# Nanobody variants against a CENP-V/GFA domain-containing protein

The site on this CENP-V/GFA domain-containing protein poses a mixed chemical problem. Charged side chains lie beside hydrophobic ones, and much of the surface is loop with exposed backbone. A binder has to cover the greasy parts without leaving the polar groups short of partners.

Target sequence: MSKTYSGSCHCGLIKFEVLADIDHLRECNCSICIRRGALNFRVPAENLTVLTPLENAVLYQWGSETAEDYFCPKCGILPFRKPSQLTKAEIEAGKIPFTGWAVNARCLSGLNISQIPIVKIDGASL

Starting nanobody: EVQLVESGGGLVQPGGSLTLSCAASGFTSRIRVVAWYRQAPGKKRELVAGINAEGNTYYMDSVKGRFTISRDNAKNSVYLQMNSLRAEDTAVYYCATKKTGNDYVGDESKFDLWGQGTLVTVSS

The two are predicted to dock like this:
């Protein structure tokens, strides 16, 4: 059942709200996700509202530069990202496309992560 | 014991429509990644469509615009609406799921659980 959650980075420079039914969390083993330590869930673009100016966050991109990782320049927390656009190889492999936000559940207020199943995502072996 | 059961196959004329259902039973949580595959006589099994836990979808090019995959989480079921059916759509249709949540549906060897199949025949 969908609920509205409040979320922020650690220092509060980035604040947001998200409408989500969080019944599982995604733990991806790709190089950026492993270093972020993020437990993400996905929402449609319209379900995340960034309450602070988005330019408070710094955009980080690498590789094909289609993913958009937003991090706080003050405290270093990355509360949300837009996943990569699909490459031709990924489309041919049958990867399901996604447009929207991946949100770090660890940035939400009042969420008990220990009660939510974690699904391991093999992002390293495309 | 966990199972996937397909239903809704049958005989239909070209241009007709069918809705296939894939019902999950015995699961303690909702099914996450589901794909429909089909196998025509003498052909290898091929991906038709897929859907993830968030409702995002994939379609093979030849069915895009004619087929729609959807899910009903309350019933733990996935559906394939097939419109504008053609003779080349004749096949046994299988639903499949996998324990991992990753969004690759094009490698059938990664799917852990398969239904028994439902036959769709498109013939005048």
């Amino acid at each position: 059942m969908s609920k509205t959650y409040s979320g922020s980075c650690h220092c509060g420079l980035i604040k947001f709200e998200v409408l989500a039914d969080i019944d599982h969390l995604r733990e991806c083993n790709c190089s950026i996700c492993i270093r972020r330590g993020a437990l993400n869930f996905r929402v449609p673009a319209e379900n995340l509202t960034v309450l602070t100016p988005l330019e408070n966050a710094v955009l980080y991109q690498w590789g094909s530069e289609t993913a958009e990782d937003y991090f706080c320049p003050k405290c270093g927390i990355l509360p949300f990202r837009k996943p990569s656009q699909l490459t031709k190889a990924e489309i041919e492999a049958g990867k399901i496309p996604f447009t929207g936000w991946a949100v770090n559940a660890r940035c939400l207020s009042g969420l008990n992560i220990s009660q939510i199943p974690i699904v391991k995502i093999d992002g390293a072996s495309l | 014991e966990v199972q996937l059961v397909e239903s809704g196959g049958g005989l239909v004329q070209p241009g007709g429509s069918l809705t296939l259902s894939c019902a999950a039973s015995g699961f303690t949580s909702r099914i996450r990644v589901v794909a429909w595959y089909r196998q025509a006589p003498g052909k290898k099994r091929e991906l038709v469509a897929g859907i993830n836990a968030e409702g995002n979808t994939y379609y093979m090019d030849s069915v895009k615009g004619r087929f729609t995959i959807s899910r009903d989480n309350a019933k733990n079921s996935v559906y394939l609406q097939m419109n504008s059916l053609r003779a080349e759509d004749t096949a046994v249709y299988y639903c499949a799921t996998k324990k991992t949540g990753n969004d690759y549906v094009g490698d059938e060897s990664k799917f852990d659980l398969w239904g028994q199949g439902t036959l769709v025949t498109v013939s005048s």

All structures and binding outcomes here were computed, not measured. Residues are numbered sequentially along each chain, without an antibody numbering scheme. Each round mutated the running best, initially the starting nanobody.

## Round 1: V105N

For V105N, the model expected binding to fall sharply. Val105, in the binder's CDR3 loop, had formed a backbone hydrogen bond with target Gly94 and rested against Gly94 and Ile96. The variant had no reliable pose. Asparagine is similar in size but polar, and probably suited the isoleucine poorly.

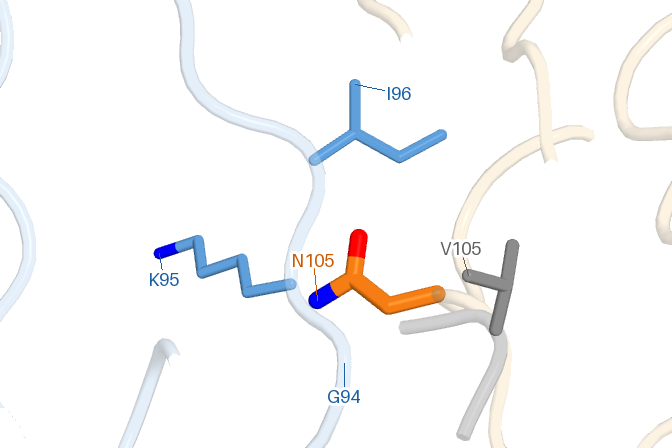
V105N laid onto the earlier pose, with the old side chain gray, the new one orange, and target Gly94, Lys95 and Ile96 blue. Only one of the repeated predictions is pictured each time, with dashes for its possible hydrogen bonds; some don't hold up in repeat predictions, and the text doesn't count them.

## Round 2: Y104L

Mutated by Y104L, the binder was predicted to bind much less strongly. Its CDR3 Tyr104 had lain against target Lys95 and Leu126, and no dependable complex emerged with leucine. Hydrophobicity alone apparently could not replace the ring's reach, flat face or hydroxyl.

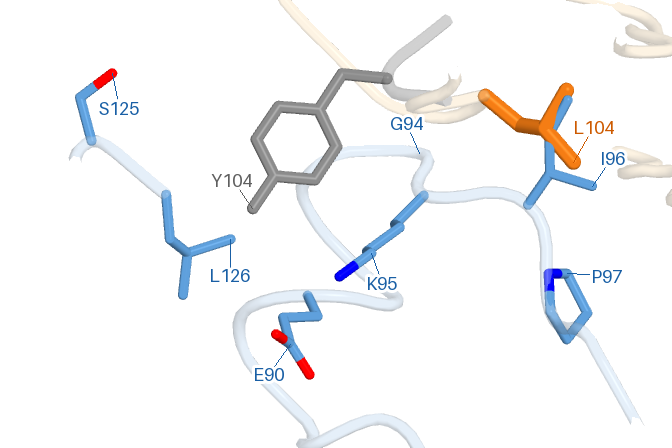
Y104L laid onto the earlier pose, near target Glu90, Lys95 and Leu126.

## Round 3: G101D+V105H

Modeling suggested that, upon G101D+V105H, the binder lost much of its affinity, and its placement became uncertain. In CDR3, Gly101 had only grazed target Val119, Lys120 and Ile121, while Val105 had covered target Ile96. Either crowding by aspartate or loss of the valine's packing could have been responsible.

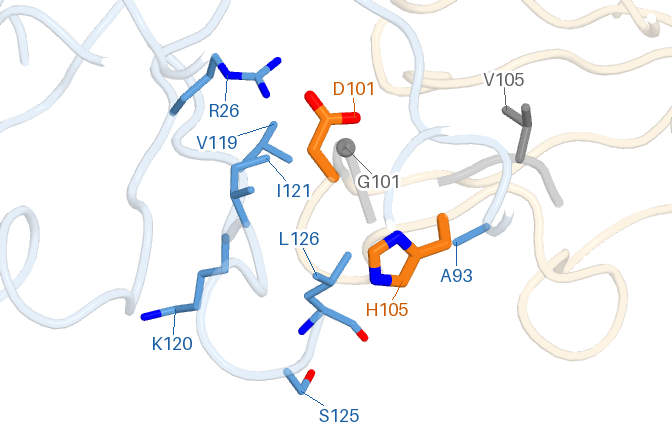
G101D+V105H laid onto the earlier pose, with target Arg26, Ala93, Lys120 and Ile121.

## Round 4: R32Y+Y104L

With R32Y+Y104L, the modeled binder held the target far less firmly and found no clear pose. Arg32 in CDR1 had leaned on target Val119. Because Y104L alone had already caused a large predicted loss, the pair said little about tyrosine at binder position 32.

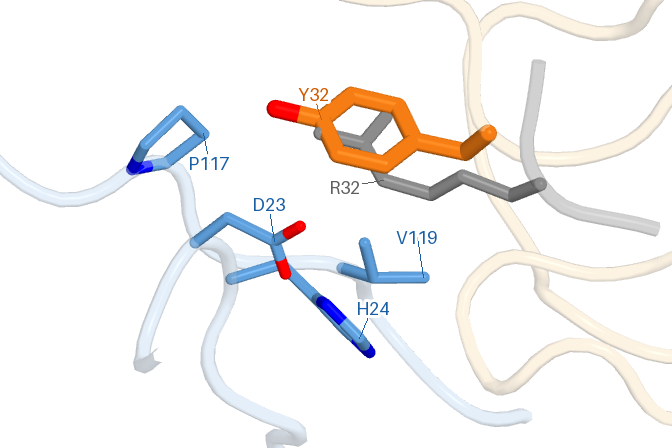
R32Y beside target Asp23, His24, Pro117 and Val119.

## Round 5: N56R

In predicted binding, N56R made the binder far inferior to the running best. Asn56 in CDR2 had sat at the edge of target Ile96, Pro97 and Phe98. The variant could not be placed reliably, but a long, charged side chain was plausibly hard to accommodate beside this hydrophobic stretch.

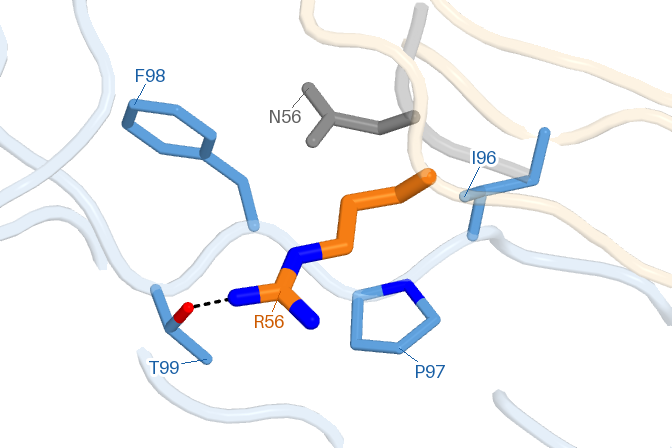
N56R beside target Ile96, Pro97, Phe98 and Thr99.

## Round 6: D103N

Swapping in D103N gave a much weaker predicted binder with no settled pose. Asp103 in CDR3 had formed salt bridges with target Arg26 and Arg42, besides touching Ile96 and bonding to its backbone. Asparagine keeps nearly the same shape, so the missing negative charge was the likely cause.

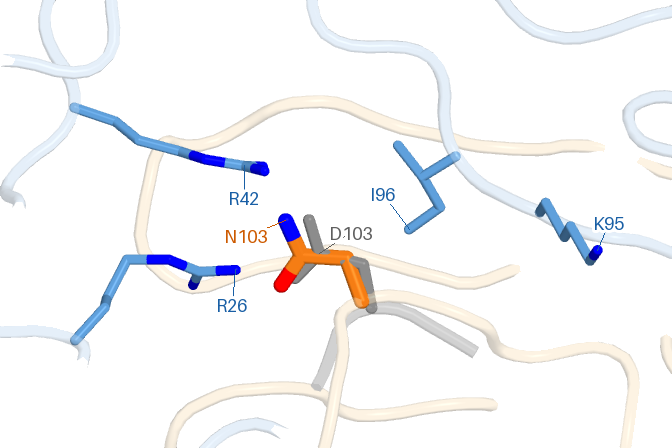
D103N among target Arg26, Arg42, Lys95 and Ile96.

## Round 7: G101W+V105D

For G101W+V105D, the model expected binding to drop steeply and offered no trustworthy complex. Tryptophan added bulk where the binder's glycine had skirted target Val119 to Ile121, and aspartate put a charge where valine had met target Ile96. Both were plausible liabilities, and their effects could not be separated.

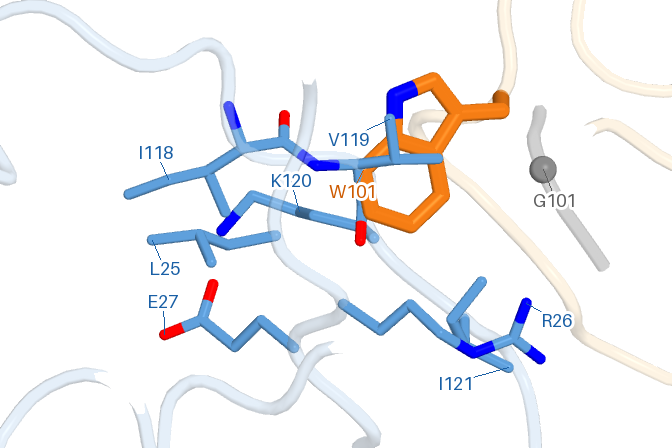
G101W laid onto the earlier pose, near target Arg26, Val119, Lys120 and Ile121.

## Round 8: N52K+Y104D

Once mutated by N52K+Y104D, the binder was expected to bind far less strongly, and its pose was unresolved. Asn52 in CDR2 had lightly touched target Arg42 and Ile96, so lysine may have met a like charge. Aspartate also removed the binder's ring from target Lys95 and Leu126.

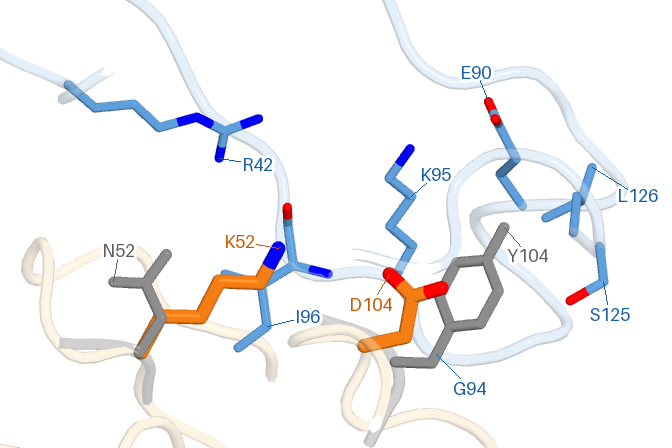
N52K+Y104D laid onto the earlier pose, with target Arg42, Glu90, Lys95, Ile96 and Leu126.

## Round 9: I31F+N102S

Modeling suggested that, upon I31F+N102S, the binder gained affinity, and this variant became the running best. Neither isoleucine nor phenylalanine at CDR1 position 31 made steady target contact. In CDR3, Asn102 had brushed target Ile121 and Asp122, whereas serine brushed only Ile121.

Elsewhere, binder Arg32 gained a hydrogen bond to target His24. Binder Glu54 traded its bonds to target His24 and Arg26 for a salt bridge with Arg42 and contact with Phe98, while binder Arg30 lost its bridge to target Asp23. The benefit may have come indirectly through loop shape, and neither mutation could be credited alone.

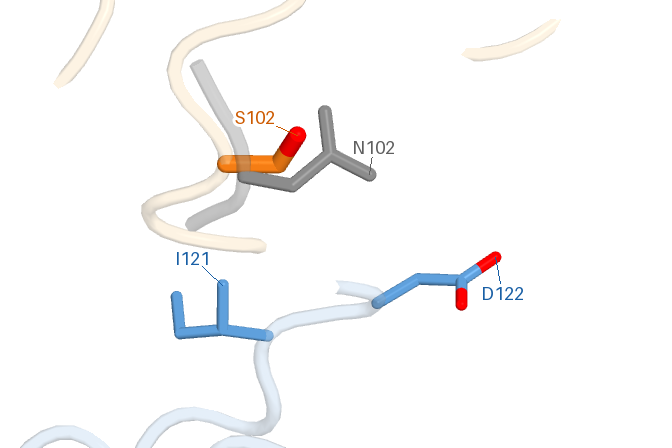
N102S beside target Ile121 and Asp122.

## Round 10: T100E+V105Y

With T100E+V105Y, the binder was computed to hold the target much less firmly, without a defined pose. Thr100 in CDR3 had scarcely reached target Val119 and Lys120. Tyrosine may have been too large for the valine's place against target Ile96, in keeping with earlier losses at binder position 105, though glutamate could also have contributed.

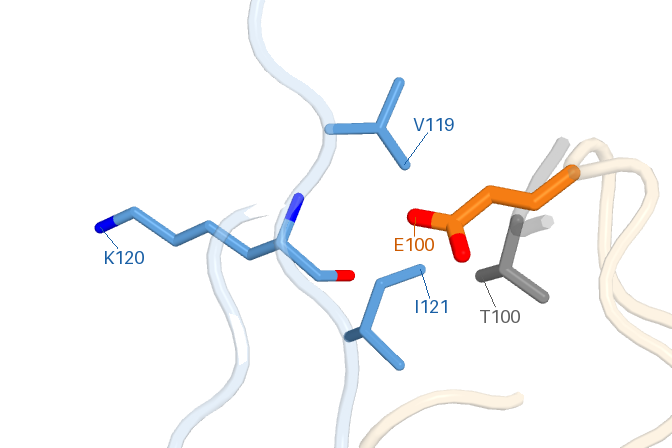
T100E beside target Val119, Lys120 and Ile121.

## Round 11: D103Y+Y104W

D103Y+Y104W left the binder far inferior to the running best in modeled binding. Binder Asp103 had paired with target Arg42, while Tyr104, in the running best, had hydrogen-bonded to target Glu90 and contacted Ala93, Lys95 and Leu126. No credible pose remained, perhaps because the pair removed a charge and that hydrogen bond while adding bulk.

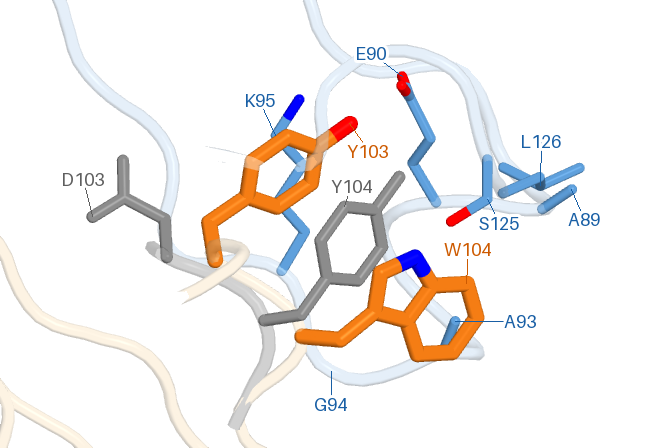
D103Y+Y104W laid onto the earlier pose, near target Glu90, Ala93, Lys95 and Leu126.

## Round 12: N56D

With N56D swapped in, the binder ended up weaker in the prediction. Its Asn56 had by now settled against target Pro97 and Phe98, which aspartate only skimmed. Binder Glu54 shifted from target Arg42 and Phe98 back to His24 and Arg26. Target Arg26 also gained a salt bridge with binder Asp103 but lost a hydrogen bond to the backbone of binder Gly101. Together with N56R, this suggested that the hydrophobic patch preferred a neutral neighbor.

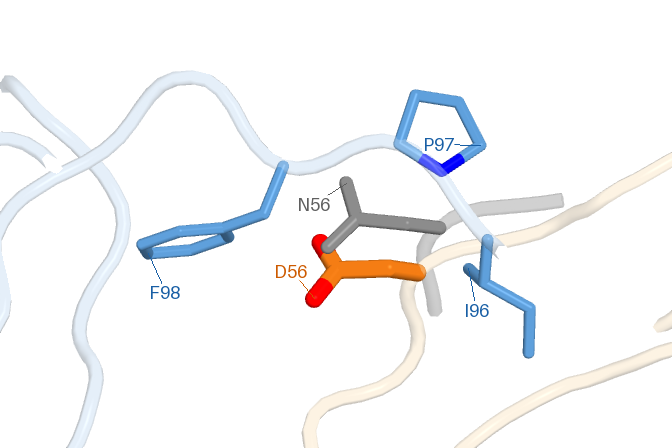
N56D beside target Ile96, Pro97 and Phe98.

## Round 13: Y58S

For Y58S, the model expected binding to fall. Tyr58 in CDR2 had hydrogen-bonded to the backbone of target Ile91 and spanned Ile91, Gly94 and Ile96. Serine, presumably too short, kept only the Ile96 contact. Binder Arg32 lost its bond to target His24, and binder Glu54 lost its Arg42 bridge and Phe98 contact on the target. Like charges also drew together: binder Arg32 with target Arg26, and binder Asp61 with target Glu92.

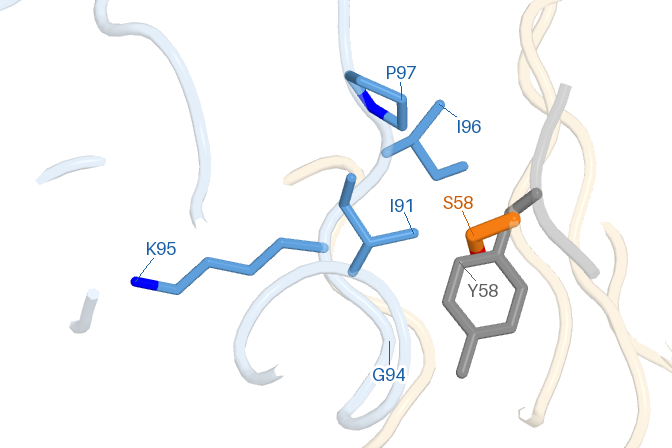
Y58S beside target Ile91, Gly94 and Ile96.

## Round 14: N52Y+E54W

Carrying N52Y+E54W, the binder was predicted to bind much less strongly and could not be positioned with confidence. In CDR2, Asn52 had rested on target Ile96, and Glu54 had engaged target Arg42 and Phe98. The mutations removed a salt bridge, and two large rings may have overfilled the space.

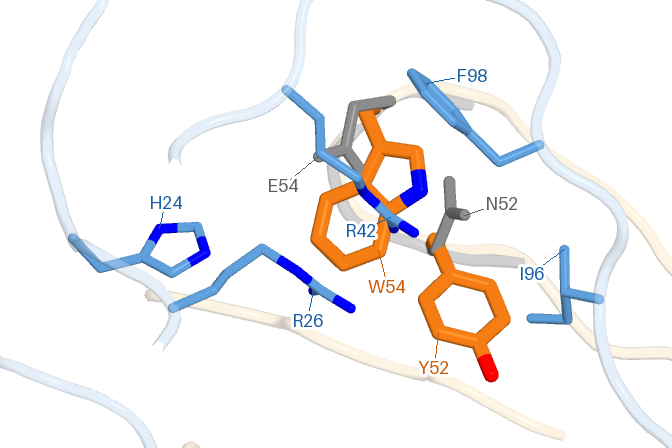
N52Y+E54W laid onto the earlier pose, with target His24, Arg26, Arg42, Ile96 and Phe98.

## Round 15: T57I+D103T

Modeling indicated a large loss of affinity upon T57I+D103T, with no reliable arrangement of the chains. Thr57 in CDR2 had made only glancing contact with target Ile96 and Pro97. Given the D103N result, removing the binder's charge opposite target Arg42 was the likelier cause, although T57I was not tested alone.

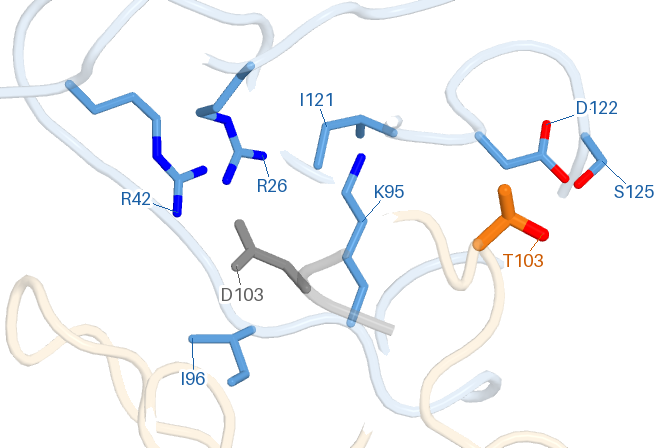
D103T laid onto the earlier pose, near target Arg26, Arg42, Lys95 and Ile96.

## Round 16: Y104D

With Y104D, the binder held the target far less firmly in the model, and its pose was uncertain. Aspartate probably could not cover target Ala93, Lys95 and Leu126 as tyrosine had, and it may have repelled target Glu90. This mutation alone was thus enough for a loss like that of round 8.

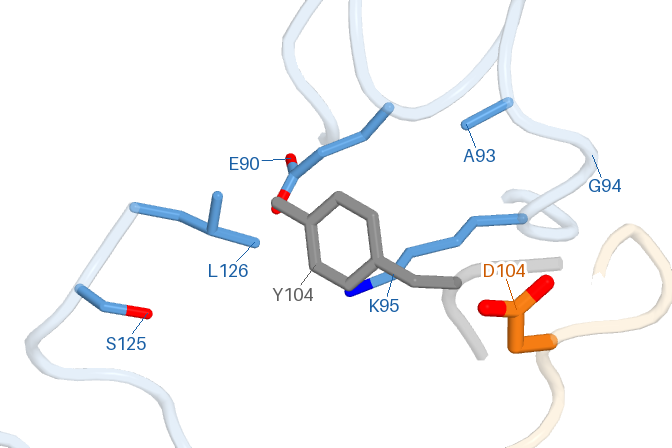
Y104D among target Glu90, Ala93, Lys95 and Leu126.

## Round 17: R32Y

In predicted binding, R32Y made the binder superior to the running best, and it was carried forward. Binder Arg32 had touched and hydrogen-bonded to target His24. Tyrosine gave up that bond but lay against both His24 and Val119. Binder Gly101 gained a backbone hydrogen bond with target Lys120, while binder Glu54 lost contact with target Phe98. A neutral ring seemingly fitted this surface better, a benefit that Y104L may have masked in round 4.

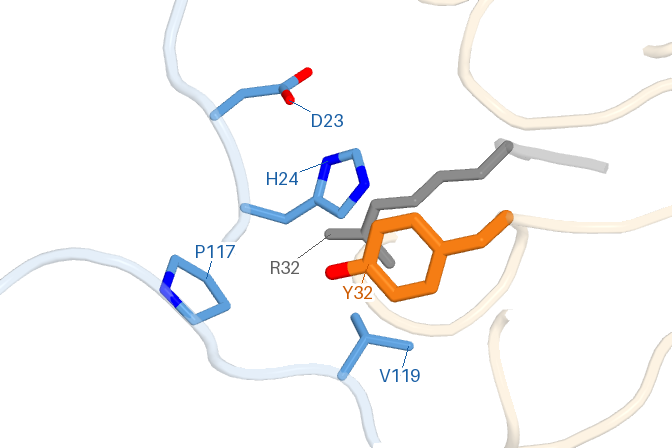
R32Y beside target Asp23, His24, Pro117 and Val119.

## Round 18: T100D

Swapping in T100D produced a stronger predicted binder, which became the running best. Where binder Thr100 had only grazed target Val119 and Lys120, aspartate sat against target Asp122 and hydrogen-bonded to its backbone. Bonding to the main chain may explain why one acid was favored beside another. The longer glutamate had been tried only alongside V105Y, so no preference for length was established.

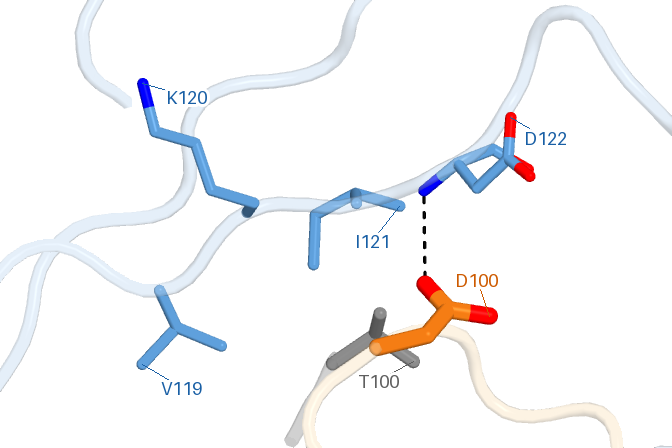
T100D beside target Val119, Lys120, Ile121 and Asp122.

## The final design and what the target wants

The overall best was the round 18 design, which carried I31F+R32Y+T100D+N102S and was predicted to bind far better than the start, with a confidently modeled interface.

Final sequence: EVQLVESGGGLVQPGGSLTLSCAASGFTSRFYVVAWYRQAPGKKRELVAGINAEGNTYYMDSVKGRFTISRDNAKNSVYLQMNSLRAEDTAVYYCATKKDGSDYVGDESKFDLWGQGTLVTVSS

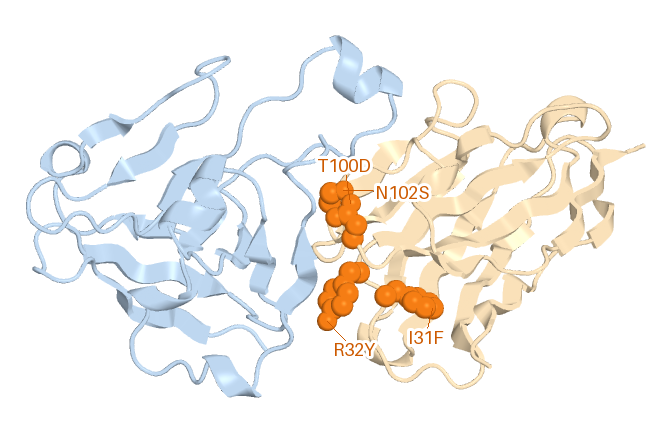
The final complex, with the target pale blue, the binder pale orange and the side chains that differ from the start as orange spheres.

The predictions favored a CDR3 that paired with the target's backbone: binder Asp103 with target Ile96, binder Val105 and Gly106 with target Gly94, and binder Gly101 with target Lys120. Within that loop they favored a negative charge at 103 facing target Arg42, tyrosine at 104 against target Ala93 and Gly94, and a compact hydrophobic valine at 105 on target Ile96. Aspartate at 100 added a bond to the backbone of target Asp122.

In the other loops, they favored binder Tyr32 across target His24 and Val119, binder Tyr58 over target Gly94 and Ile96, and a neutral Asn56 beside target Phe98. The final binder also used Arg30 to pair with target Asp23, Glu54 to pair with target Arg42, and Asn52 to touch target Ile96, although no single mutation tested these. Phe31 and Ser102 were supported only as a pair.

On the binder, the predictions argued against neutralizing Asp103, removing the rings at 58 or 104, making 105 polar, or placing either charge at 56. Larger residues at 52, 54 and 101 fared poorly only in combinations, so the case for avoiding them was less certain.